# Substitutions in a minibinder against a bacterial S1 motif domain

The target is a bacterial S1 motif domain-containing protein, possibly just one domain of it, and the starting design is a 91-residue helical minibinder.

Target sequence: MELLGIVTNITNFGVFVDIGVHQDGLVHISQLSDRFVTDPTQVIRLHQHVRVCVVEVDMHRKRIGLSMKNIKQ

Starting design: MNIVDEIWKLFKEFDEKFQKILAKKNKKNVREYKKVAKRFLDLMEENFGSLDEDELKRRFRREGDGDPWEMDAMAATYLYYRPRRKELLAQ

Modelled complex:
Amino acid sequence: MELLGIVTNITNFGVFVDIGVHQDGLVHISQLSDRFVTDPTQVIRLHQHVRVCVVEVDMHRKRIGLSMKNIKQ
Amino acid sequence: MNIVDEIWKLFKEFDEKFQKILAKKNKKNVREYKKVAKRFLDLMEENFGSLDEDELKRRFRREGDGDPWEMDAMAATYLYYRPRRKELLAQ
């Protein structure tokens, strides 16, 4: 299921995305594109609206893993 | 400080150099970023180059003093760049 979110922070290992819940999810750099990406700014800008899917939830740490692979933007 | 915590410190420096590129992209900042990226990849390869993802993550969670999710992210970042080291460092 695809969700809409807004990029709130960019790091060298990925981007954090507000998907309308209490905490941001992380799109790790390996999940940003179907192609190799040397850094996230090749495909992502701060405050960009993005479509993501949830690939991992860690309820103990309140962490949400997200992906942009195989998703039309 | 154990080797996992040393690598975590280097990984944070890796992001700090990236943030400088976000603030101002120039040859110096790109060069410094690539130097730290190389040091991170070298140290990871030297100490953990034969481990698969699950074993690497388990070792980082066991030995690192940081947040397990951040340890997982660091491991995944190394594994992502390992087969593409030349592309990351070349330019």
């Amino acid at each position: 299921m695809e969700l809409l979110g807004i990029v709130t922070n960019i790091t060298n290992f990925g981007v954090f995305v507000d998907i309308g819940v209490h905490q941001d999810g992380l799109v790790h750099i390996s999940q940003l594109s179907d192609r190799f990406v040397t850094d996230p700014t090749q495909v992502i800008r701060l405050h960009q609206h993005v479509r993501v899917c949830v690939v991992e939830v860690d309820m103990h740490r309140k962490r949400i893993g997200l992906s942009m692979k195989n998703i039309k933007q | 400080m154990n080797i996992v915590d040393e690598i975590w410190k280097l990984f944070k420096e890796f992001d700090e150099k990236f943030q400088k590129i976000l603030a101002k992209k120039n040859k110096k900042n790109v060069r410094e970023y690539k130097k730290v990226a190389k040091r991170f990849l070298d140290l990871m390869e030297e100490n953990f180059g034969s481990l698969d993802e699950d074993e690497l993550k388990r070792r980082f969670r066991r030995e690192g003093d940081g947040d397990p999710w951040e340890m997982d992210a660091m491991a995944a970042t190394y594994l992502y760049y390992r087969p593409r080291r030349k592309e990351l460092l070349a330019q």

The binder docks mainly through two helices. Helix 1 lies along the target's Ile10 to Phe13. Helix 4 runs from the target's Arg61 and Arg63, past its His28, to its loop around Phe36.

All structures and binding outcomes here are computational predictions, not measured results. Each candidate is built from, and compared with, the best design so far, called the incumbent. Residues belong to the binder unless assigned to the target.

## Trp69Asp and Tyr80Leu

Both sit in helix 4. Trp69 rests on the target's Leu26, Arg63 and Ile64. Tyr80 covers the target's Ile29, Ser30 and Phe36 and hydrogen-bonds to its Val37 backbone. With both substitutions, predicted binding is severely compromised. The candidate cannot be placed reliably on the target. Losing two large aromatic surfaces is the likely cause, though their shares cannot be separated.

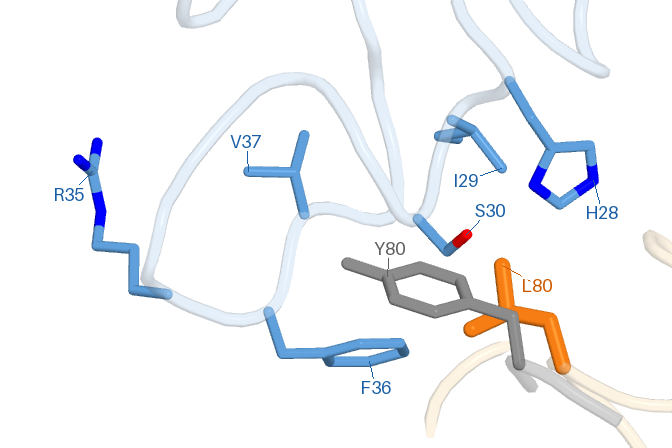
Tyr80Leu beside the target's Ile29, Ser30, Phe36 and Val37, with the old side chain gray, the new one orange and target residues blue. Throughout, dashed lines are the polar contacts of just the one model drawn; some don't hold up in repeat predictions, and the text doesn't count them.

## Tyr33His

Tyr33, in helix 2, only grazes the target's Thr38 and Asp39. The predicted verdict on binding is steady. Histidine makes no lasting contact, and there was probably little to lose.

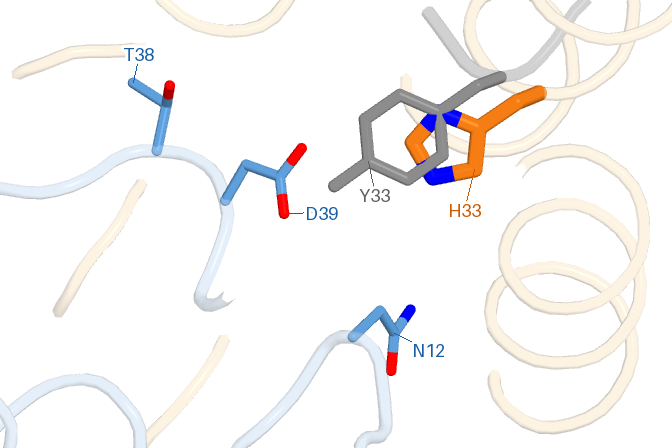
Tyr33His near the target's Asn12, Thr38 and Asp39.

## Arg84Leu

Arg84, in helix 4, leans on the target's Phe36. Predicted affinity after Arg84Leu improves, and this candidate becomes the incumbent. Leucine touches both Phe36 and Thr38 of the target, where a compact nonpolar side chain plausibly fits better than a long charged one. Elsewhere, Tyr33 and Phe14 gain hydrogen bonds to the target's Asn12.

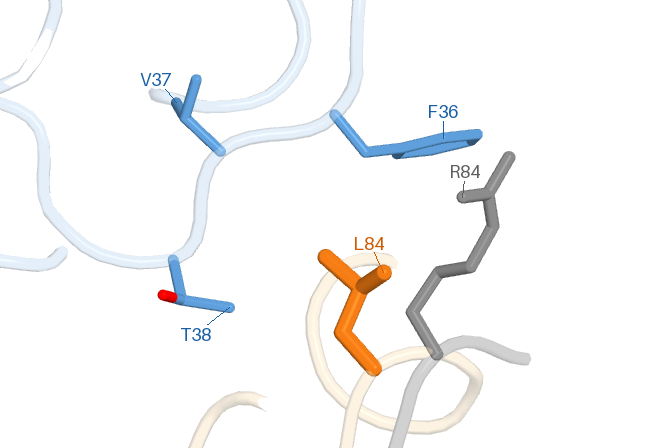
Arg84Leu with the target's Phe36, Val37 and Thr38.

## Tyr80Gln and Tyr81Phe

Tyr80 lies across the target's Ile29, Ser30, Phe36 and Val37. Its neighbor Tyr81 touches the target's Ile29 and Thr38 and hydrogen-bonds to its backbone at Asn12 and Thr38. Changing both is expected to weaken binding greatly. Gln80 keeps the backbone bond and most neighbors but has no ring, while Phe81 keeps its packing but lacks the bonding hydroxyl. Either loss could be responsible.

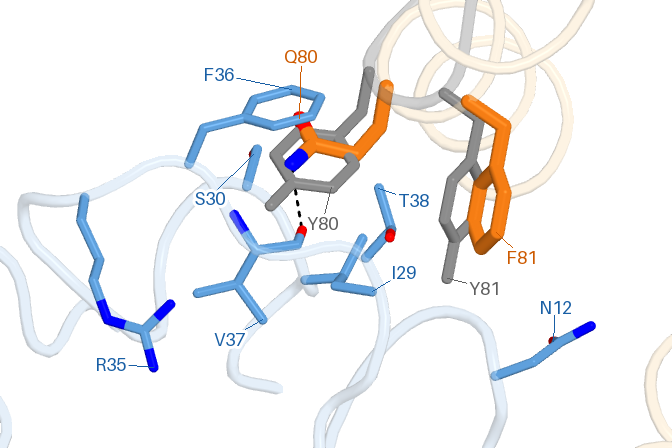
Tyr80Gln and Tyr81Phe among the target's Asn12, Ile29, Phe36, Val37 and Thr38.

## Pro83Ala

Pro83, in helix 4, has no stable contact with the target. The computed verdict is improved binding, so Ala83 is carried forward. Alanine makes no stable contact either, so contacts do not explain the gain. Proline lacks the amide hydrogen that helical bonding uses, and replacing it may steady the helix.

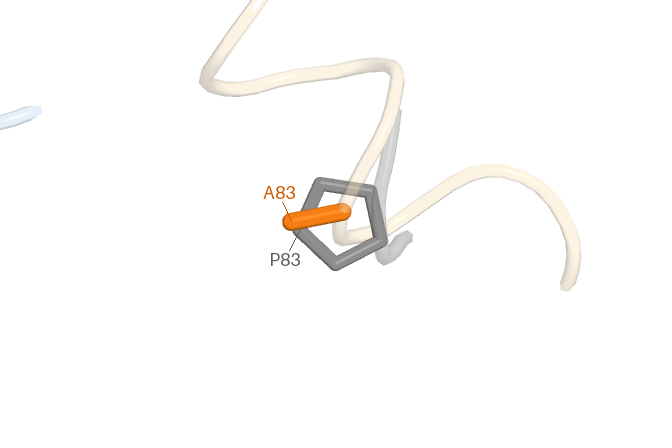
Pro83Ala, with no target residue close enough to be drawn.

## Tyr80Asn

Here the tyrosine over the target's Ile29, Ser30, Phe36 and Val37 changes alone. Modelled affinity falls sharply. Asparagine still bonds to the target's Val37 backbone but no longer packs against its Ser30 or Val37. The hydrogen bond apparently cannot make up for the missing ring.

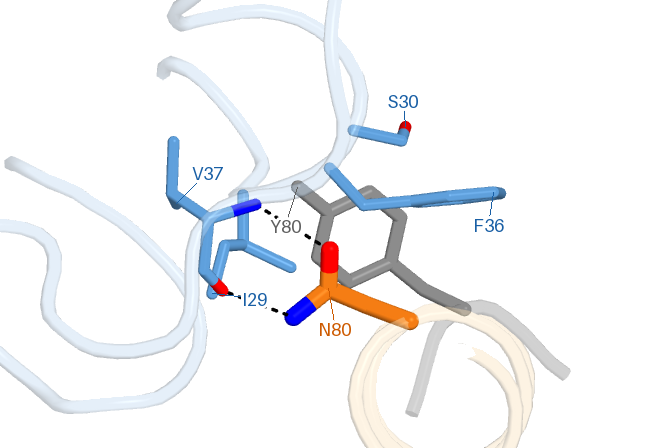
Tyr80Asn with the target's Ile29, Ser30, Phe36 and Val37.

## Glu70Asp and Ala76Lys

In helix 4, Glu70 forms a salt bridge with the target's Arg63, and Ala76 touches its His28. Together these substitutions are predicted to improve binding, and both enter the incumbent. The new residues keep the same partners, while Trp69 gains the target's Glu56 and Gly65, and the Ala73 backbone bonds to its His28. The helix may seat more closely, but neither substitution can be credited alone.

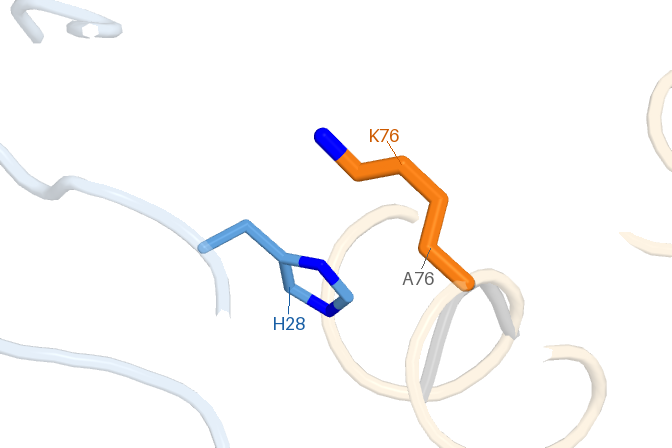
Ala76Lys beside the target's His28.

## Phe14Gln

Phe14, in helix 1, packs against the target's Asn12 and bonds to it through the binder backbone. The predicted verdict is worse binding. Glutamine still touches that asparagine, but the bonds from position 14 and Tyr33 disappear. The ring may help hold this region in position.

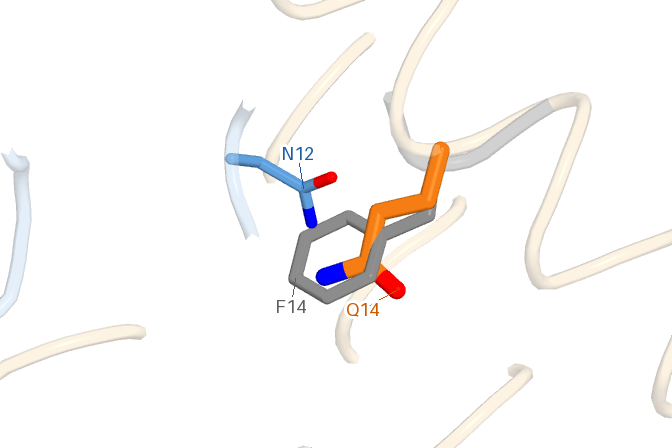
Phe14Gln beside the target's Asn12.

## Leu88Pro

Leu88, late in helix 4, rests on the target's Thr38. Expected affinity after Leu88Pro is reduced. Proline scarcely reaches that threonine, and a new backbone bond to it from Leu89 does not compensate. Proline probably distorts the helix end as well as removing nonpolar surface.

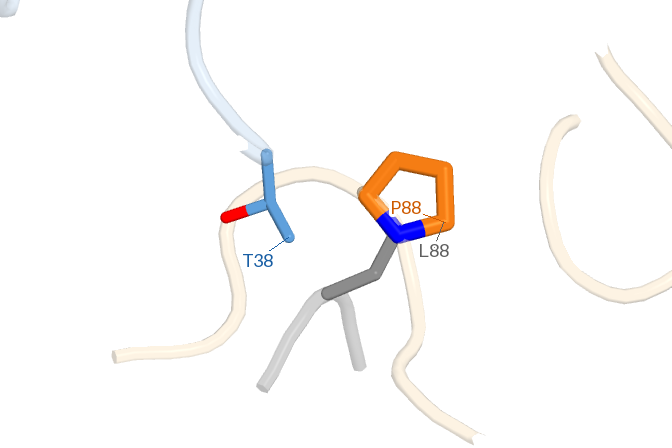
Leu88Pro near the target's Thr38.

## Asp70Gln

Asp70 pairs with the target's Arg63. With glutamine here, predicted binding is about the same, so the incumbent stands. Gln70 has no lasting target contact. The salt bridge seems dispensable, perhaps because Asp67 also pairs with that arginine.

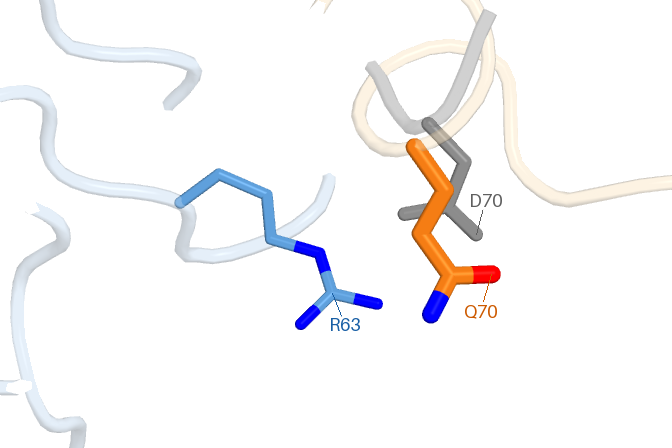
Asp70Gln near the target's Arg63.

## Trp69Asn and Tyr80Val

Trp69 now spans the target's Glu56, Arg63, Ile64 and Gly65, while Tyr80 covers its patch from Ile29 to Val37. The modelled verdict is far worse binding, with no reliable docked arrangement. Small side chains presumably cannot replace the two rings, although the cost of changing Trp69 alone remains unknown.

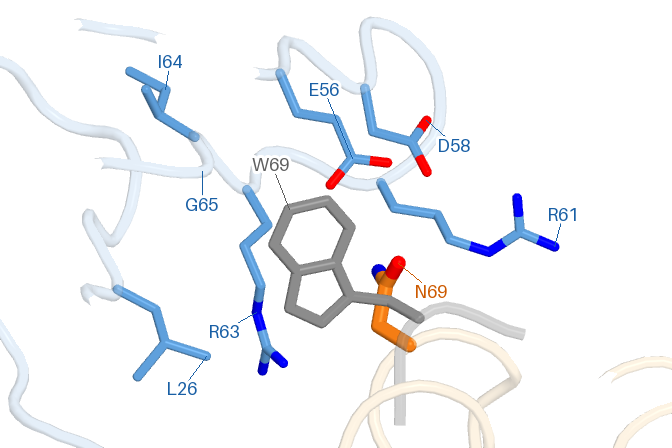
Trp69Asn with the target's Glu56, Arg63, Ile64 and Gly65.

## Tyr80Met

Tyr80 supplies both packing and a bond to the target's Val37 backbone. Predicted affinity after Tyr80Met drops steeply. Methionine reaches the target's Ile29, Ser30 and Phe36 but loses Val37 altogether. Taken with Tyr80Asn, this suggests that neither a flexible nonpolar chain nor a small polar group can replace a rigid ring carrying a hydroxyl.

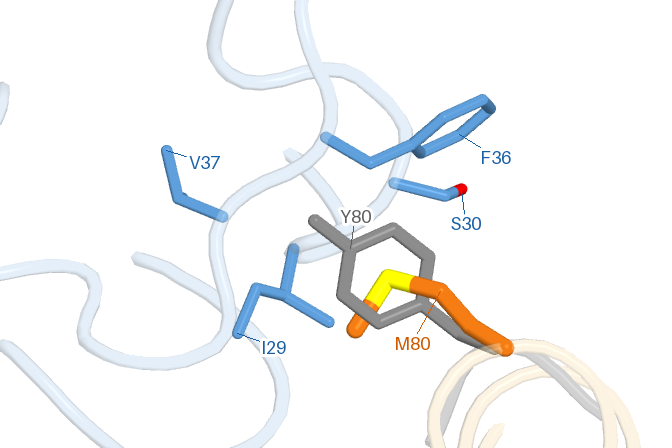
Tyr80Met with the target's Ile29, Ser30, Phe36 and Val37.

## Lys76Thr and Thr77Asp

Lys76 lies against the target's His28. Thr77 bonds to that histidine through both side chain and backbone, and touches the target's Phe13. This pair of substitutions is expected to damage binding badly. Both new residues keep their packing partners, but Asp77 loses the histidine bonds. A charge may be poorly tolerated in this close fit, though Thr76 could also contribute.

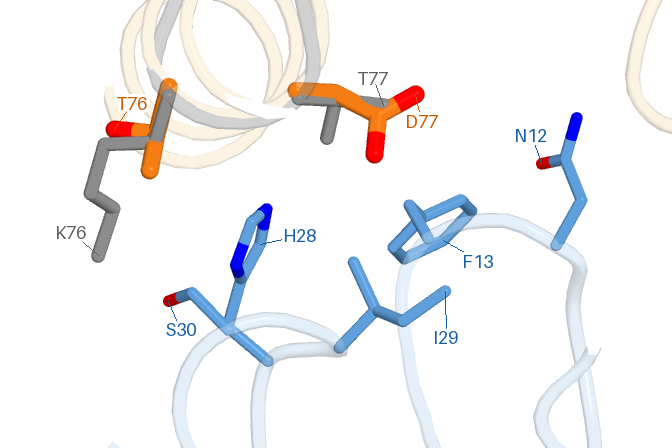
Lys76Thr and Thr77Asp near the target's Phe13 and His28.

## Asp67Glu

Asp67, in the loop before helix 4, forms salt bridges with the target's Arg61 and Arg63. The computed verdict on binding is little change, and aspartate stays. Glutamate pairs only with the target's Arg61, which may suffice while Asp70 engages the other arginine.

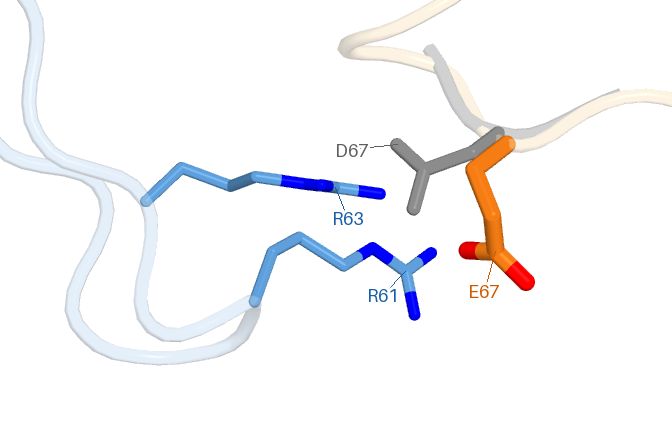
Asp67Glu with the target's Arg61 and Arg63.

## Tyr81Thr

Tyr81 packs against the target's Thr38 and bonds to its backbone at Asn12 and Thr38. Expected affinity after Tyr81Thr is greatly reduced. Threonine makes no stable contact. It has a hydroxyl but is probably too short to deliver it. The earlier Phe81 had length without a hydroxyl, but was never tested alone.

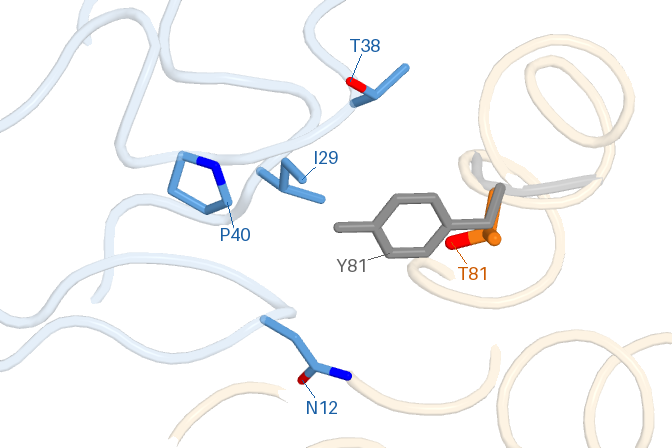
Tyr81Thr with the target's Asn12, Ile29, Thr38 and Pro40.

## Phe11Leu

Phe11, in helix 1, meets the target's Phe13. With leucine here, binding is predicted to weaken. The contact is lost, as is that between Leu22 and the target's Ile10. Nonpolar character alone seems insufficient without the ring's reach and flat face.

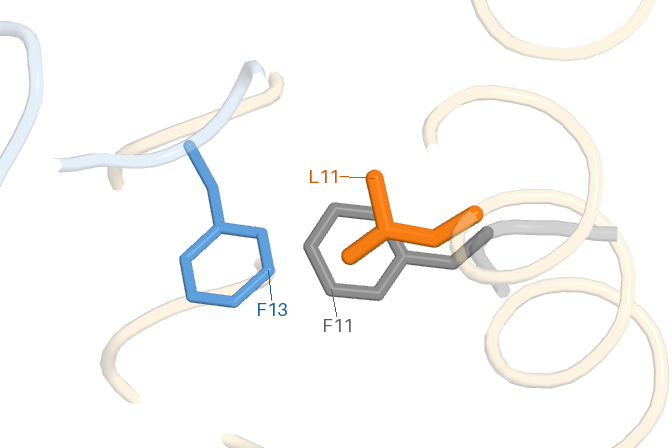
Phe11Leu near the target's Phe13.

## Asp70Leu and Leu84Ala

Asp70 pairs with the target's Arg63, and Leu84 covers its Phe36 and Thr38. The predicted verdict is much worse binding, and the candidate has no dependable placement. Since Asp70Gln is tolerated, the lost salt bridge is an unlikely sole cause. The shortened side chain at 84, a leucine beside charged groups, or both may be responsible.

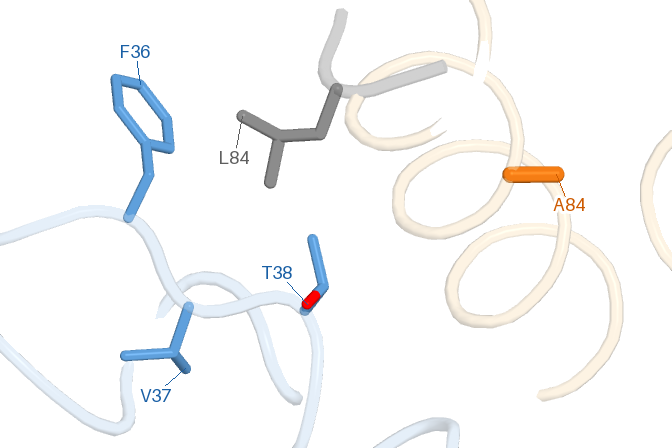
Leu84Ala, laid onto the earlier design's pose, with the target's Phe36, Val37 and Thr38.

## Asp15Asn

Asp15, in helix 1, touches the target's Thr11 and Asn12 and bonds to the latter's backbone. Modelled affinity after Asp15Asn is essentially unchanged, and the incumbent stays. Asparagine only brushes the target's Thr11 to Phe13, suggesting that the aspartate's charge and bond add little.

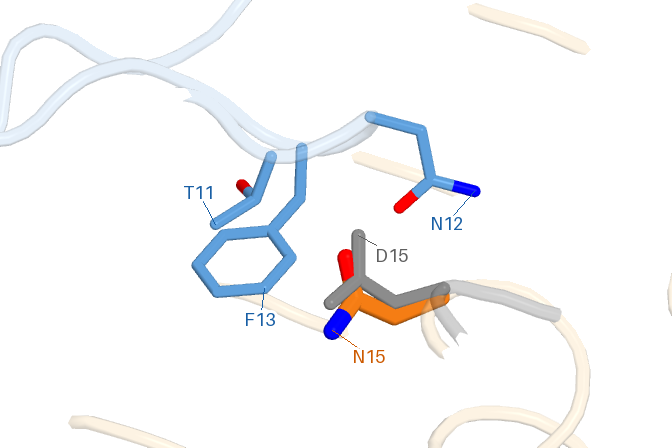
Asp15Asn with the target's Thr11, Asn12 and Phe13.

## The final design

The best design carries Glu70Asp, Ala76Lys, Pro83Ala and Arg84Leu, all in helix 4. It is predicted to bind far better than the start, with a confidently modelled interface.

Final sequence: MNIVDEIWKLFKEFDEKFQKILAKKNKKNVREYKKVAKRFLDLMEENFGSLDEDELKRRFRREGDGDPWDMDAMAKTYLYYRALRKELLAQ

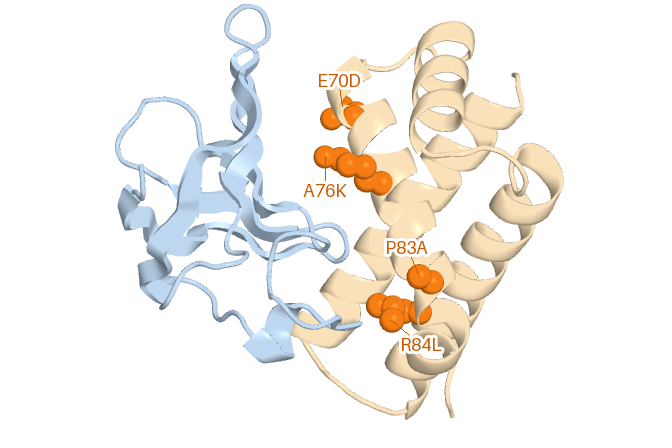
The final complex, with the target pale blue, the binder pale orange and side chains that differ from the start as orange spheres.

## What this target wants

The predictions favor tyrosines at binder positions 80 and 81, packing against the target's loops and bonding to their backbone. They also favor phenylalanines at 11 and 14, facing the target's Phe13 and Asn12, and leucines at 84 and 88, against its Phe36 and Thr38. Trp69 over the target's strands and Thr77 at its His28 look worth keeping, though each was changed only alongside another residue. Asp70 and Lys76 are favored as a pair, while positions 15, 67 and 70 each tolerate a similar polar side chain.

The predictions argue against proline at 83 or 88 and against replacing the interface aromatics with smaller or more flexible side chains, even ones that keep a hydrogen bond.